# Side-chain replacements in a minibinder for an AbiEii/AbiGii family toxin

The target is a Gemmatimonadota protein of the AbiEii/AbiGii family of nucleotidyl transferase toxins. Its binding site combines an exposed loop, a hydrophobic patch formed by helix and strand residues, and charged side chains around the rim.

Target sequence: MTEPSLLELFVRPIATTEIPYFVTGGVATIVYGEPRFTRDIDLVLAVQPVDAVRFLALWPPAEFAVPPPEAFEAETARARHGHFNLIHMETGLVADCYVAGDDPLHAWAFEHVRSFQVGDIGVRVAPVEYVIVRKLSYFTQSGSTRHLEDIARMCRVQGDRIDAASIERWAVELDVLPAWRRARNLDPDSL

The starting binder has 63 residues and three helices: MIYNPEVYKRAKEKLEENNRKAREIIEALGPDNQGVEAYEVLELDKEFWESLTPEEKWYVRRF

Here is the predicted structure of the unmutated complex.
Amino acid sequence: MTEPSLLELFVRPIATTEIPYFVTGGVATIVYGEPRFTRDIDLVLAVQPVDAVRFLALWPPAEFAVPPPEAFEAETARARHGHFNLIHMETGLVADCYVAGDDPLHAWAFEHVRSFQVGDIGVRVAPVEYVIVRKLSYFTQSGSTRHLEDIARMCRVQGDRIDAASIERWAVELDVLPAWRRARNLDPDSL
Amino acid sequence: MIYNPEVYKRAKEKLEENNRKAREIIEALGPDNQGVEAYEVLELDKEFWESLTPEEKWYVRRF
Repeated sequence: MTEPSLLELFVRPIATTEIPYFVTGGVATIVYGEPRFTRDIDLVLAVQPVDAVRFLALWPPAEFAVPPPEAFEAETARARHGHFNLIHMETGLVADCYVAGDDPLHAWAFEHVRSFQVGDIGVRVAPVEYVIVRKLSYFTQSGSTRHLEDIARMCRVQGDRIDAASIERWAVELDVLPAWRRARNLDPDSL
Repeated sequence: MIYNPEVYKRAKEKLEENNRKAREIIEALGPDNQGVEAYEVLELDKEFWESLTPEEKWYVRRF
């Protein structure tokens, strides 16, 4: 039997609701032109503690491991850094869910969300600038040059579609401007 | 899982081939076809994953 897709498992159920969300991380990187193999999907969700019953009901307990309601409520009440996982038990596929909270970068990303039809699923995706800014933060934290390479290749593919001014503004705000300067100077053909 | 350099090398080579195929899809379709590109790449990745042995999967998750 063919394994169900990450989008079928984790996006379609959310898309049946009015809960605001967007896809980021590896799947968004594929959308923006740097394919990376991934076994998980990264989601930012505008969920609150009051959403516990309706959100958790989307995931049949015979098929998915989800947080208990009390853990969901605790994480979704956090202003910053709230997170939880959804796990499809048969396949081991994971949704890494990040709570939008009051993070201004999340608010900006929601205002600039882009929609794509992926197969028969309409998918809301982070703006490419959000994906780039998050990768700058990951590089700054980890030192892994893979993030800079992904940025350079997405910039090459997207060309003039990249709003570099927004990236620079957020890079200053998040104290990752040196990483952005390095990424801008990379030649993706040298990688 | 006990480190096996032959399985590591084979898993890495298979992943690099898959990444090359995915990049070819993106290059062939261009920037105006992002939903189609994402669909094709995600389907390619599913087929790739299903082609791996359990030991190869263990390494691929960790690259």

Every structure and outcome here is computed, and none comes from a binding experiment. Each variant is built on the incumbent, the best design so far, and compared with it. All replacements are in the binder.

## Variant 1: glutamate in place of Pro54

Pro54, in the binder's third helix, has no lasting contact with the target. The replacement is predicted to be harmless but brings no gain, so the starting design remains the incumbent. Glu54 also stays clear of the target, which probably explains why the added charge matters so little.

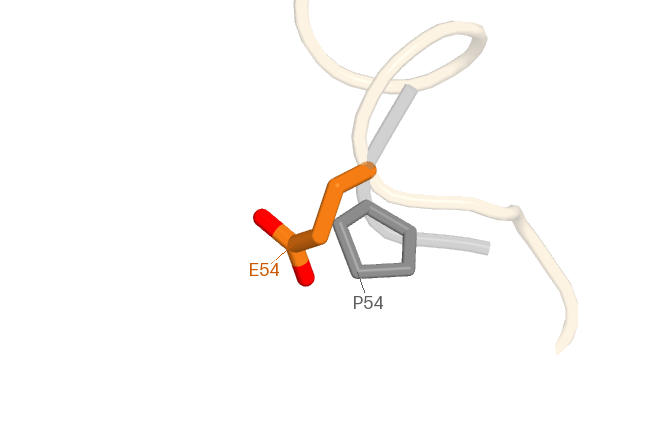
Glutamate in place of binder Pro54, with the old side chain gray and the new one orange; target residues, blue in these close-ups, are too distant to appear here. These views use one predicted model apiece and draw its polar contacts as dashes; a bond that most other predictions lack is treated as absent in the text.

## Variant 2: methionine in place of Arg23, phenylalanine in place of Tyr39

Arg23, in the first helix, forms a salt bridge with target Glu34 but lies near the like charge of target Arg153. Tyr39, in the second helix, rests against target Val118 and Gly119.

The calculation disfavors the pair, and it is dropped. Met23 touches target Pro35, while Phe39 settles among target Leu7, Val31, Phe116, Val118 and Val123. The salt bridge is gone, however, and binder Gln34 and Ala38 lose contact with target Phe116 and Val118, respectively. These losses may outweigh the new hydrophobic packing.

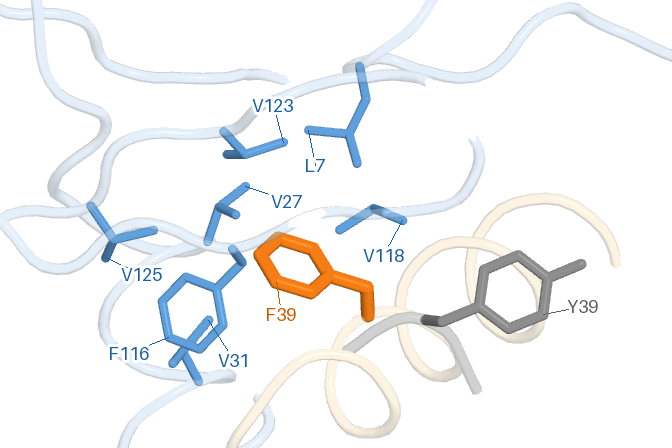
Phenylalanine in place of binder Tyr39, with target residues including Leu7, Val31, Phe116 and Val118.

## Variant 3: phenylalanine in place of Asn18, tyrosine in place of Trp49, aspartate in place of Glu50

Asn18, in the first helix, grazes target Phe37. In the second helix, Trp49 lies against target Phe37 and Arg39, and Glu50 just reaches target Thr2 and Glu3.

This combination is expected to reduce affinity sharply and is discarded. The binder cannot be placed reliably, so its new contacts are unknown. Tyrosine may cover Phe37 and Arg39 less well than the broader tryptophan ring, but that replacement is not tested alone.

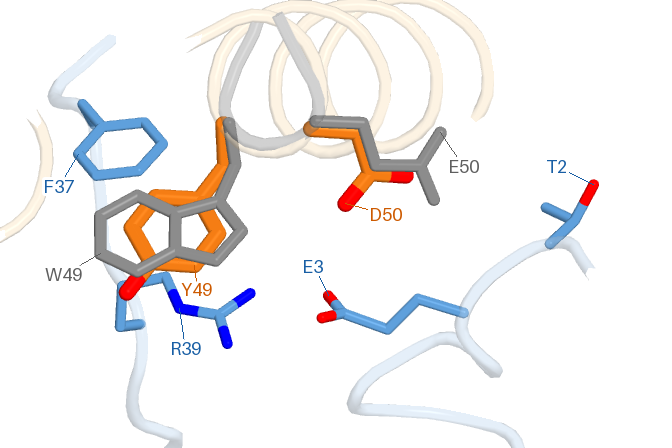
Tyrosine in place of binder Trp49 and aspartate in place of Glu50, overlaid on the incumbent's pose beside target Thr2, Glu3, Phe37 and Arg39.

## Variant 4: tryptophan in place of Arg23, phenylalanine in place of Gly35, arginine in place of Val41

Arg23 pairs with target Glu34. In the second helix, Gly35 skims the target strand from Phe116 to Val118, and Val41 meets target Ile30.

The result is computed to be highly unfavorable, and the incumbent stays. No dependable arrangement of the complex emerges. Plausible causes include the removal of a salt bridge, a ring where glycine left little room, and a charge facing hydrophobic Ile30.

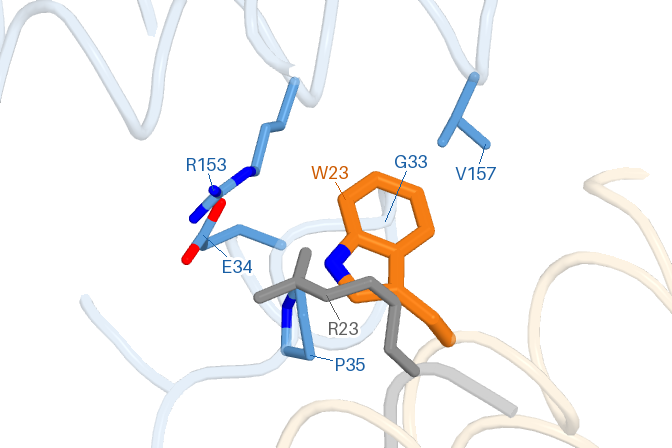
Tryptophan in place of binder Arg23, near target Glu34, Pro35, Arg153 and Val157.

## Variant 5: glycine in place of Ala22, lysine in place of Gly35, histidine in place of Arg61

Ala22, in the first helix, touches target Pro35, and Gly35 faces the target strand. Arg61, in the third helix, lies close to another positive residue, target Arg39.

The calculation strongly disfavors this set, which is rejected. The binding mode becomes uncertain. Glycine removes a contacting methyl group and tends to destabilize helices, while lysine may crowd the strand.

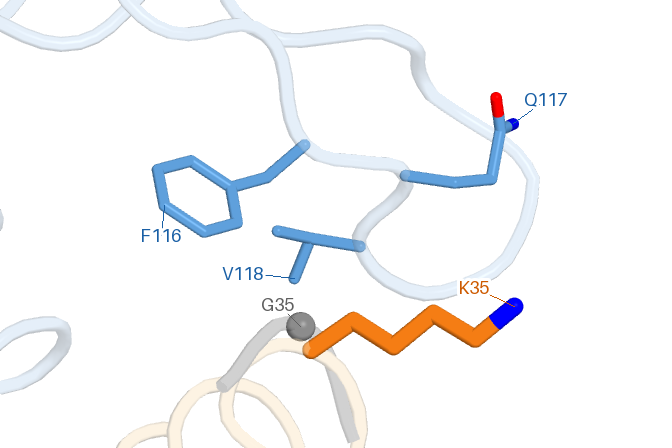
Lysine in place of binder Gly35, beside target Phe116, Gln117 and Val118.

## Variant 6: leucine in place of Ala22, isoleucine in place of Tyr39, alanine in place of Leu42

Ala22 contacts target Pro35, Tyr39 covers target Val118 and Gly119, and Leu42, in the second helix, reaches target Leu7.

Together the replacements are predicted to be very harmful, and none is kept. With no trustworthy model of the complex, the cause is unclear. All three new side chains are hydrophobic, so shape is a suspect: Leu22 may be too large and Ala42 too short.

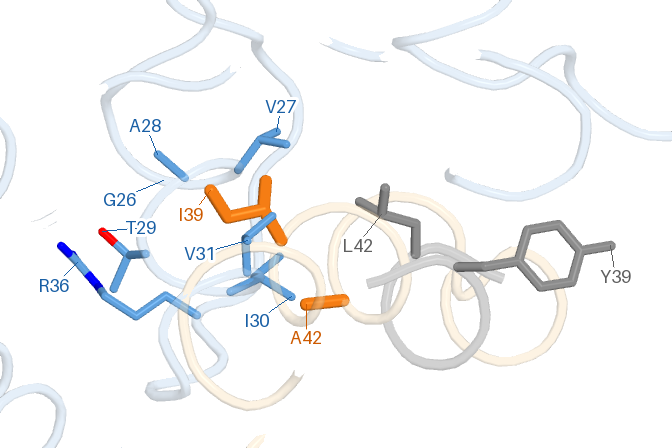
Isoleucine in place of binder Tyr39 and alanine in place of Leu42, overlaid on the incumbent's pose near target Val27, Ile30 and Val31.

## Variant 7: phenylalanine in place of Pro31, leucine in place of Gly35, aspartate in place of Trp49

Pro31, in the loop after the first helix, hydrogen-bonds through its backbone to target Arg161. Gly35 borders the target strand, and Trp49 covers target Phe37 and Arg39.

A large loss of affinity is expected, so the incumbent stands. The binder finds no well-defined position. Aspartate could in principle attract Arg39, but it cannot supply an aromatic surface for Phe37, and Leu35 again adds bulk beside the strand.

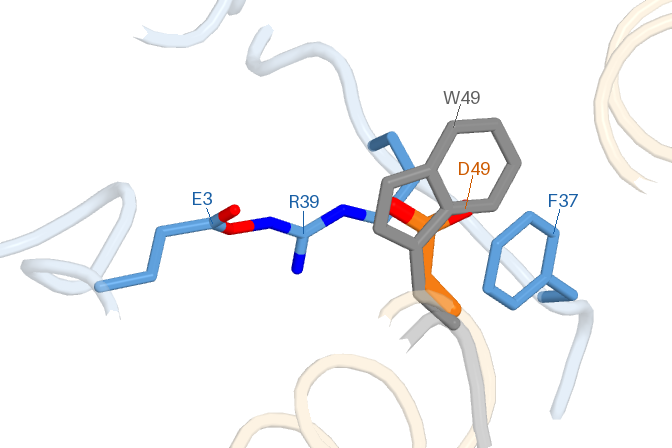
Aspartate in place of binder Trp49, with target Glu3, Phe37 and Arg39.

## Variant 8: tyrosine in place of Gly35, phenylalanine in place of Lys46

Gly35 lightly contacts the target strand. Lys46, in the second helix, lies along target Glu3 and Ser5 and hydrogen-bonds to the Glu3 backbone.

The pair is computed to be very unfavorable and is set aside, with no reliable placement to inspect. Phenylalanine cannot make lysine's hydrogen bond. Every enlargement of Gly35 so far has also accompanied a large decline, suggesting a tight space, although other replacements are always present.

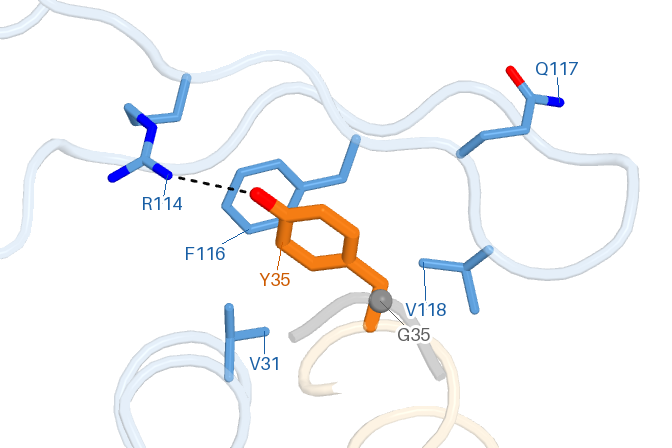
Tyrosine in place of binder Gly35, near target Val31, Arg114, Phe116, Gln117 and Val118.

## Variant 9: tryptophan in place of Val41, lysine in place of Trp49, asparagine in place of Glu50

Val41 sits against target Ile30, Trp49 against target Phe37 and Arg39, and Glu50 at the fringe near target Thr2 and Glu3.

This variant is heavily disfavored by the calculation and is abandoned. How it would dock is unresolved. Trp41 may not fit a valine-sized space, while Lys49 gives up the ring and could repel Arg39.

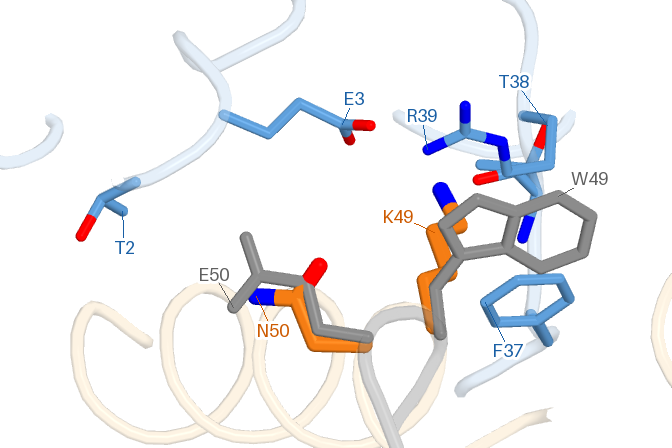
Lysine in place of binder Trp49 and asparagine in place of Glu50, overlaid on the incumbent's pose by target Glu3, Phe37 and Arg39.

## Variant 10: lysine in place of Glu50, glutamate in place of Arg61

Both original residues lie near like charges: Glu50 brushes target Thr2 and Glu3, and Arg61 approaches target Arg39.

The two charge reversals are predicted to be helpful, and this variant becomes the incumbent. Neither new side chain holds a persistent contact with the target. Relief of electrostatic repulsion is a likely explanation, though the two contributions cannot be separated.

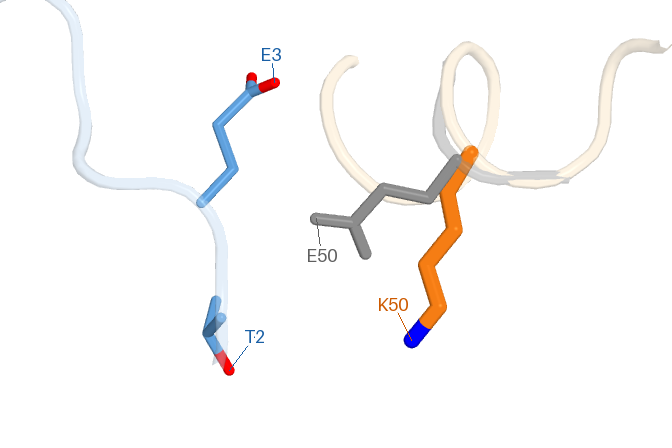
Lysine in place of binder Glu50, with target Thr2 and Glu3.

## Variant 11: glutamine in place of Asp45

Asp45, in the second helix, lies against target Phe37. The replacement is expected to enhance affinity and is carried forward.

Gln45 keeps that contact and adds hydrogen bonds to the backbone of target Arg36 and Thr38. Nearby, binder Val41 gains target Pro35, and binder Leu42 gains target Val27 and Ile30. The longer, neutral amide probably reaches the loop backbone while sparing the cost of burying a charge. Here the gain can be assigned to a single replacement.

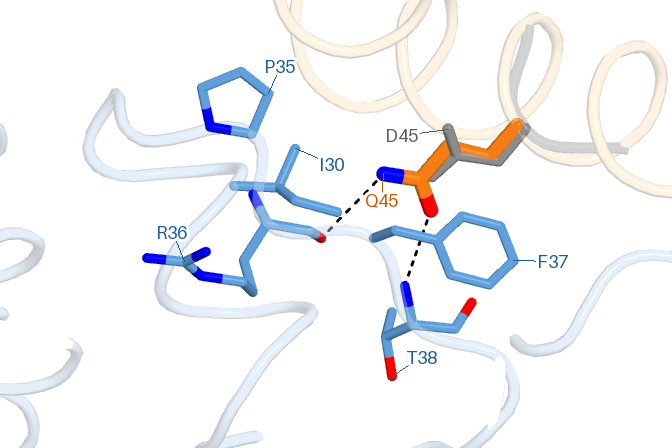
Glutamine in place of binder Asp45, beside target Ile30 and the loop from Pro35 to Thr38.

## Variant 12: serine in place of Asp32, asparagine in place of Gln34, lysine in place of Val60

Loop residue Asp32 forms a salt bridge with target Arg161. Gln34, in the second helix, contacts target Phe116 and hydrogen-bonds to target Gln158. Val60, in the third helix, touches target Phe37.

The set is computed to be unfavorable and is not retained. Ser32 only grazes Phe116, Asn34 makes a backbone-to-backbone hydrogen bond with target Gln117, and Lys60 has no stable partner. Binder Phe63 picks up Phe37, but binder Leu42 loses target Leu7 and Val27. Giving up the salt bridge and this hydrophobic packing probably costs more than the new contacts return.

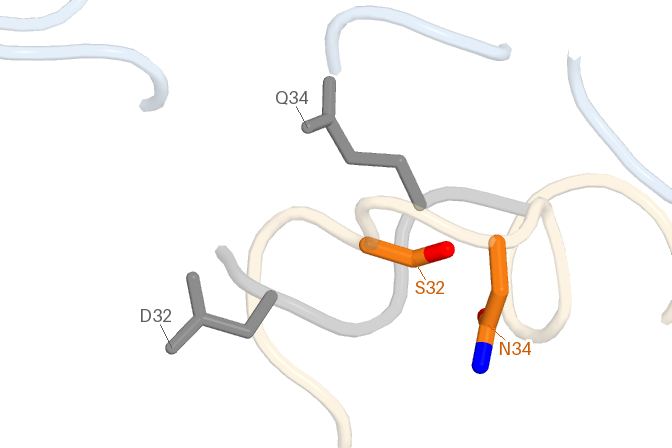
Asparagine in place of binder Gln34 and serine in place of Asp32, with the old binder overlaid on the new pose and no target residue near enough to draw.

## Variant 13: methionine in place of Leu15, glutamine in place of Pro31, asparagine in place of Gln45

Leu15, in the first helix, contacts target Phe37. The Pro31 backbone bonds to target Arg161, and Gln45 bonds to the target loop backbone.

These replacements are predicted to be harmful, leaving variant 11 as the incumbent. Met15 and Asn45 still touch Phe37, and Gln31 rests on target Val157 and Arg161, but the hydrogen bonds from positions 31 and 45 disappear. Asparagine is one methylene shorter than glutamine and may simply fall short of the loop backbone.

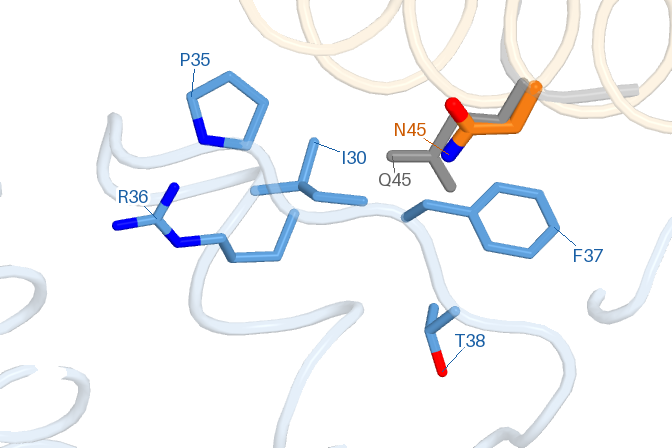
Asparagine in place of binder Gln45, with target Ile30, Pro35, Arg36, Phe37 and Thr38.

## Variant 14: glutamine in place of Asn19, valine in place of Ile26, alanine in place of Gln34

In the first helix, Asn19 only just meets target Pro35 and Phe37, while Ile26 covers target Gly33 and Pro35. Gln34 engages target Phe116 and Gln158.

The calculation favors this combination, making it the new incumbent. Gln19 hydrogen-bonds to the Pro35 backbone, Val26 keeps isoleucine's partners, and Ala34 nestles against target Val31 and Phe116 without the bond to Gln158. Binder Glu37 gains target Ile30, although binder Leu42 loses target Val27 and Ile30. A longer amide and two smaller side chains may improve the fit, but none can be credited individually.

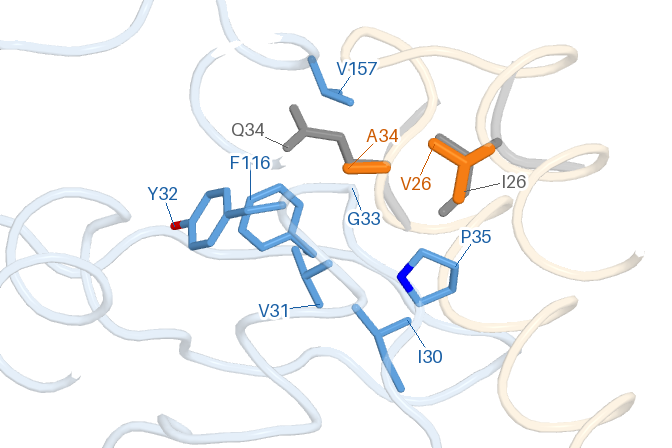
Alanine in place of binder Gln34 and valine in place of Ile26, among target Val31, Gly33, Pro35 and Phe116.

## Variant 15: serine in place of Val26, valine in place of Tyr39

Val26 lies over target Gly33 and Pro35, and Tyr39 over target Val118 and Gly119.

The pair is expected to reduce affinity, and the incumbent is unchanged. Ser26 retains only Pro35, Val39 retains only Val118, and binder Ala38 loses target Val31. Binder Gln19 gains a hydrogen bond to the target Phe37 backbone, which apparently cannot offset the thinner packing.

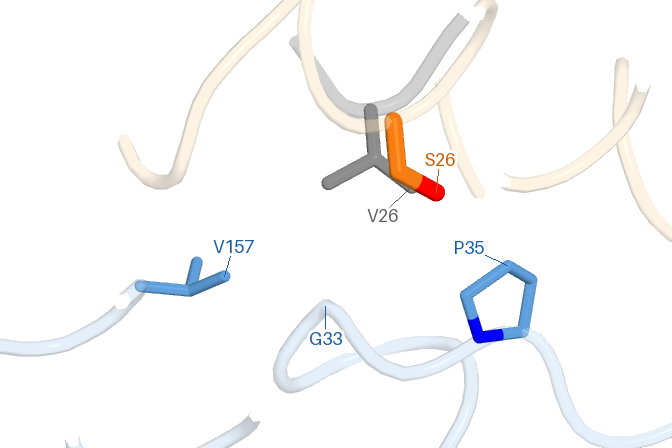
Serine in place of binder Val26, with target Gly33, Pro35 and Val157.

## The resulting design

Variant 14 is the best overall. It is computed to be far more favorable than the starting design, and its interface is modelled with confidence. It carries the new residues Gln19, Val26, Ala34, Gln45, Lys50 and Glu61.

Final sequence: MIYNPEVYKRAKEKLEENQRKAREIVEALGPDNAGVEAYEVLELQKEFWKSLTPEEKWYVERF

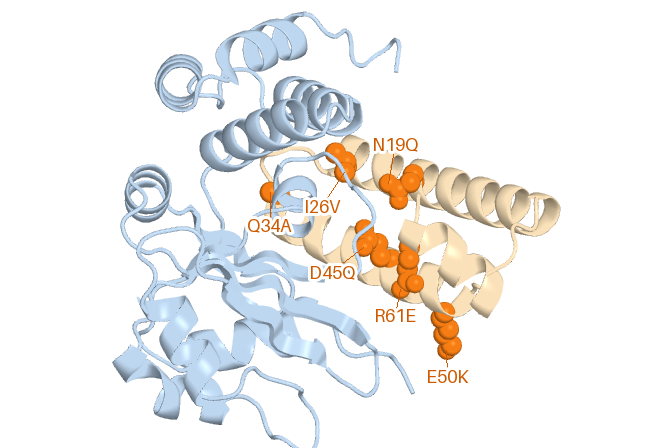
The whole final complex, with the target pale blue, the binder pale orange and side chains that differ from the start shown as orange spheres.

## What this target wants from a binder

The predictions favor a binder that encloses the target loop from Gly33 to Arg39. Hydrophobic binder residues Leu15, Phe48, Trp49 and Val60 surround target Phe37, while compact Ala22, Val26 and Val41 meet target Pro35. Glutamines at binder positions 19 and 45 reach the loop's backbone, with the clearest evidence at 45.

On the target's hydrophobic patch of Leu7, Ile30, Val31, Phe116 and Val118, the favored binder has small residues at 34, 35 and 38, with Tyr39 and Leu42 alongside. At the rim, it keeps salt bridges from binder Arg23 to target Glu34 and from binder Asp32 to target Arg161, and a hydrogen bond from binder Lys46 to the target Glu3 backbone. It also avoids a negative charge at 50 and a positive one at 61.

The calculations argue against enlarging binder Gly35 or Val41, replacing Ala22, Tyr39 or Trp49, shortening Gln45, or giving up either salt bridge. Most of these warnings come from combined replacements, so they are less certain for any one position.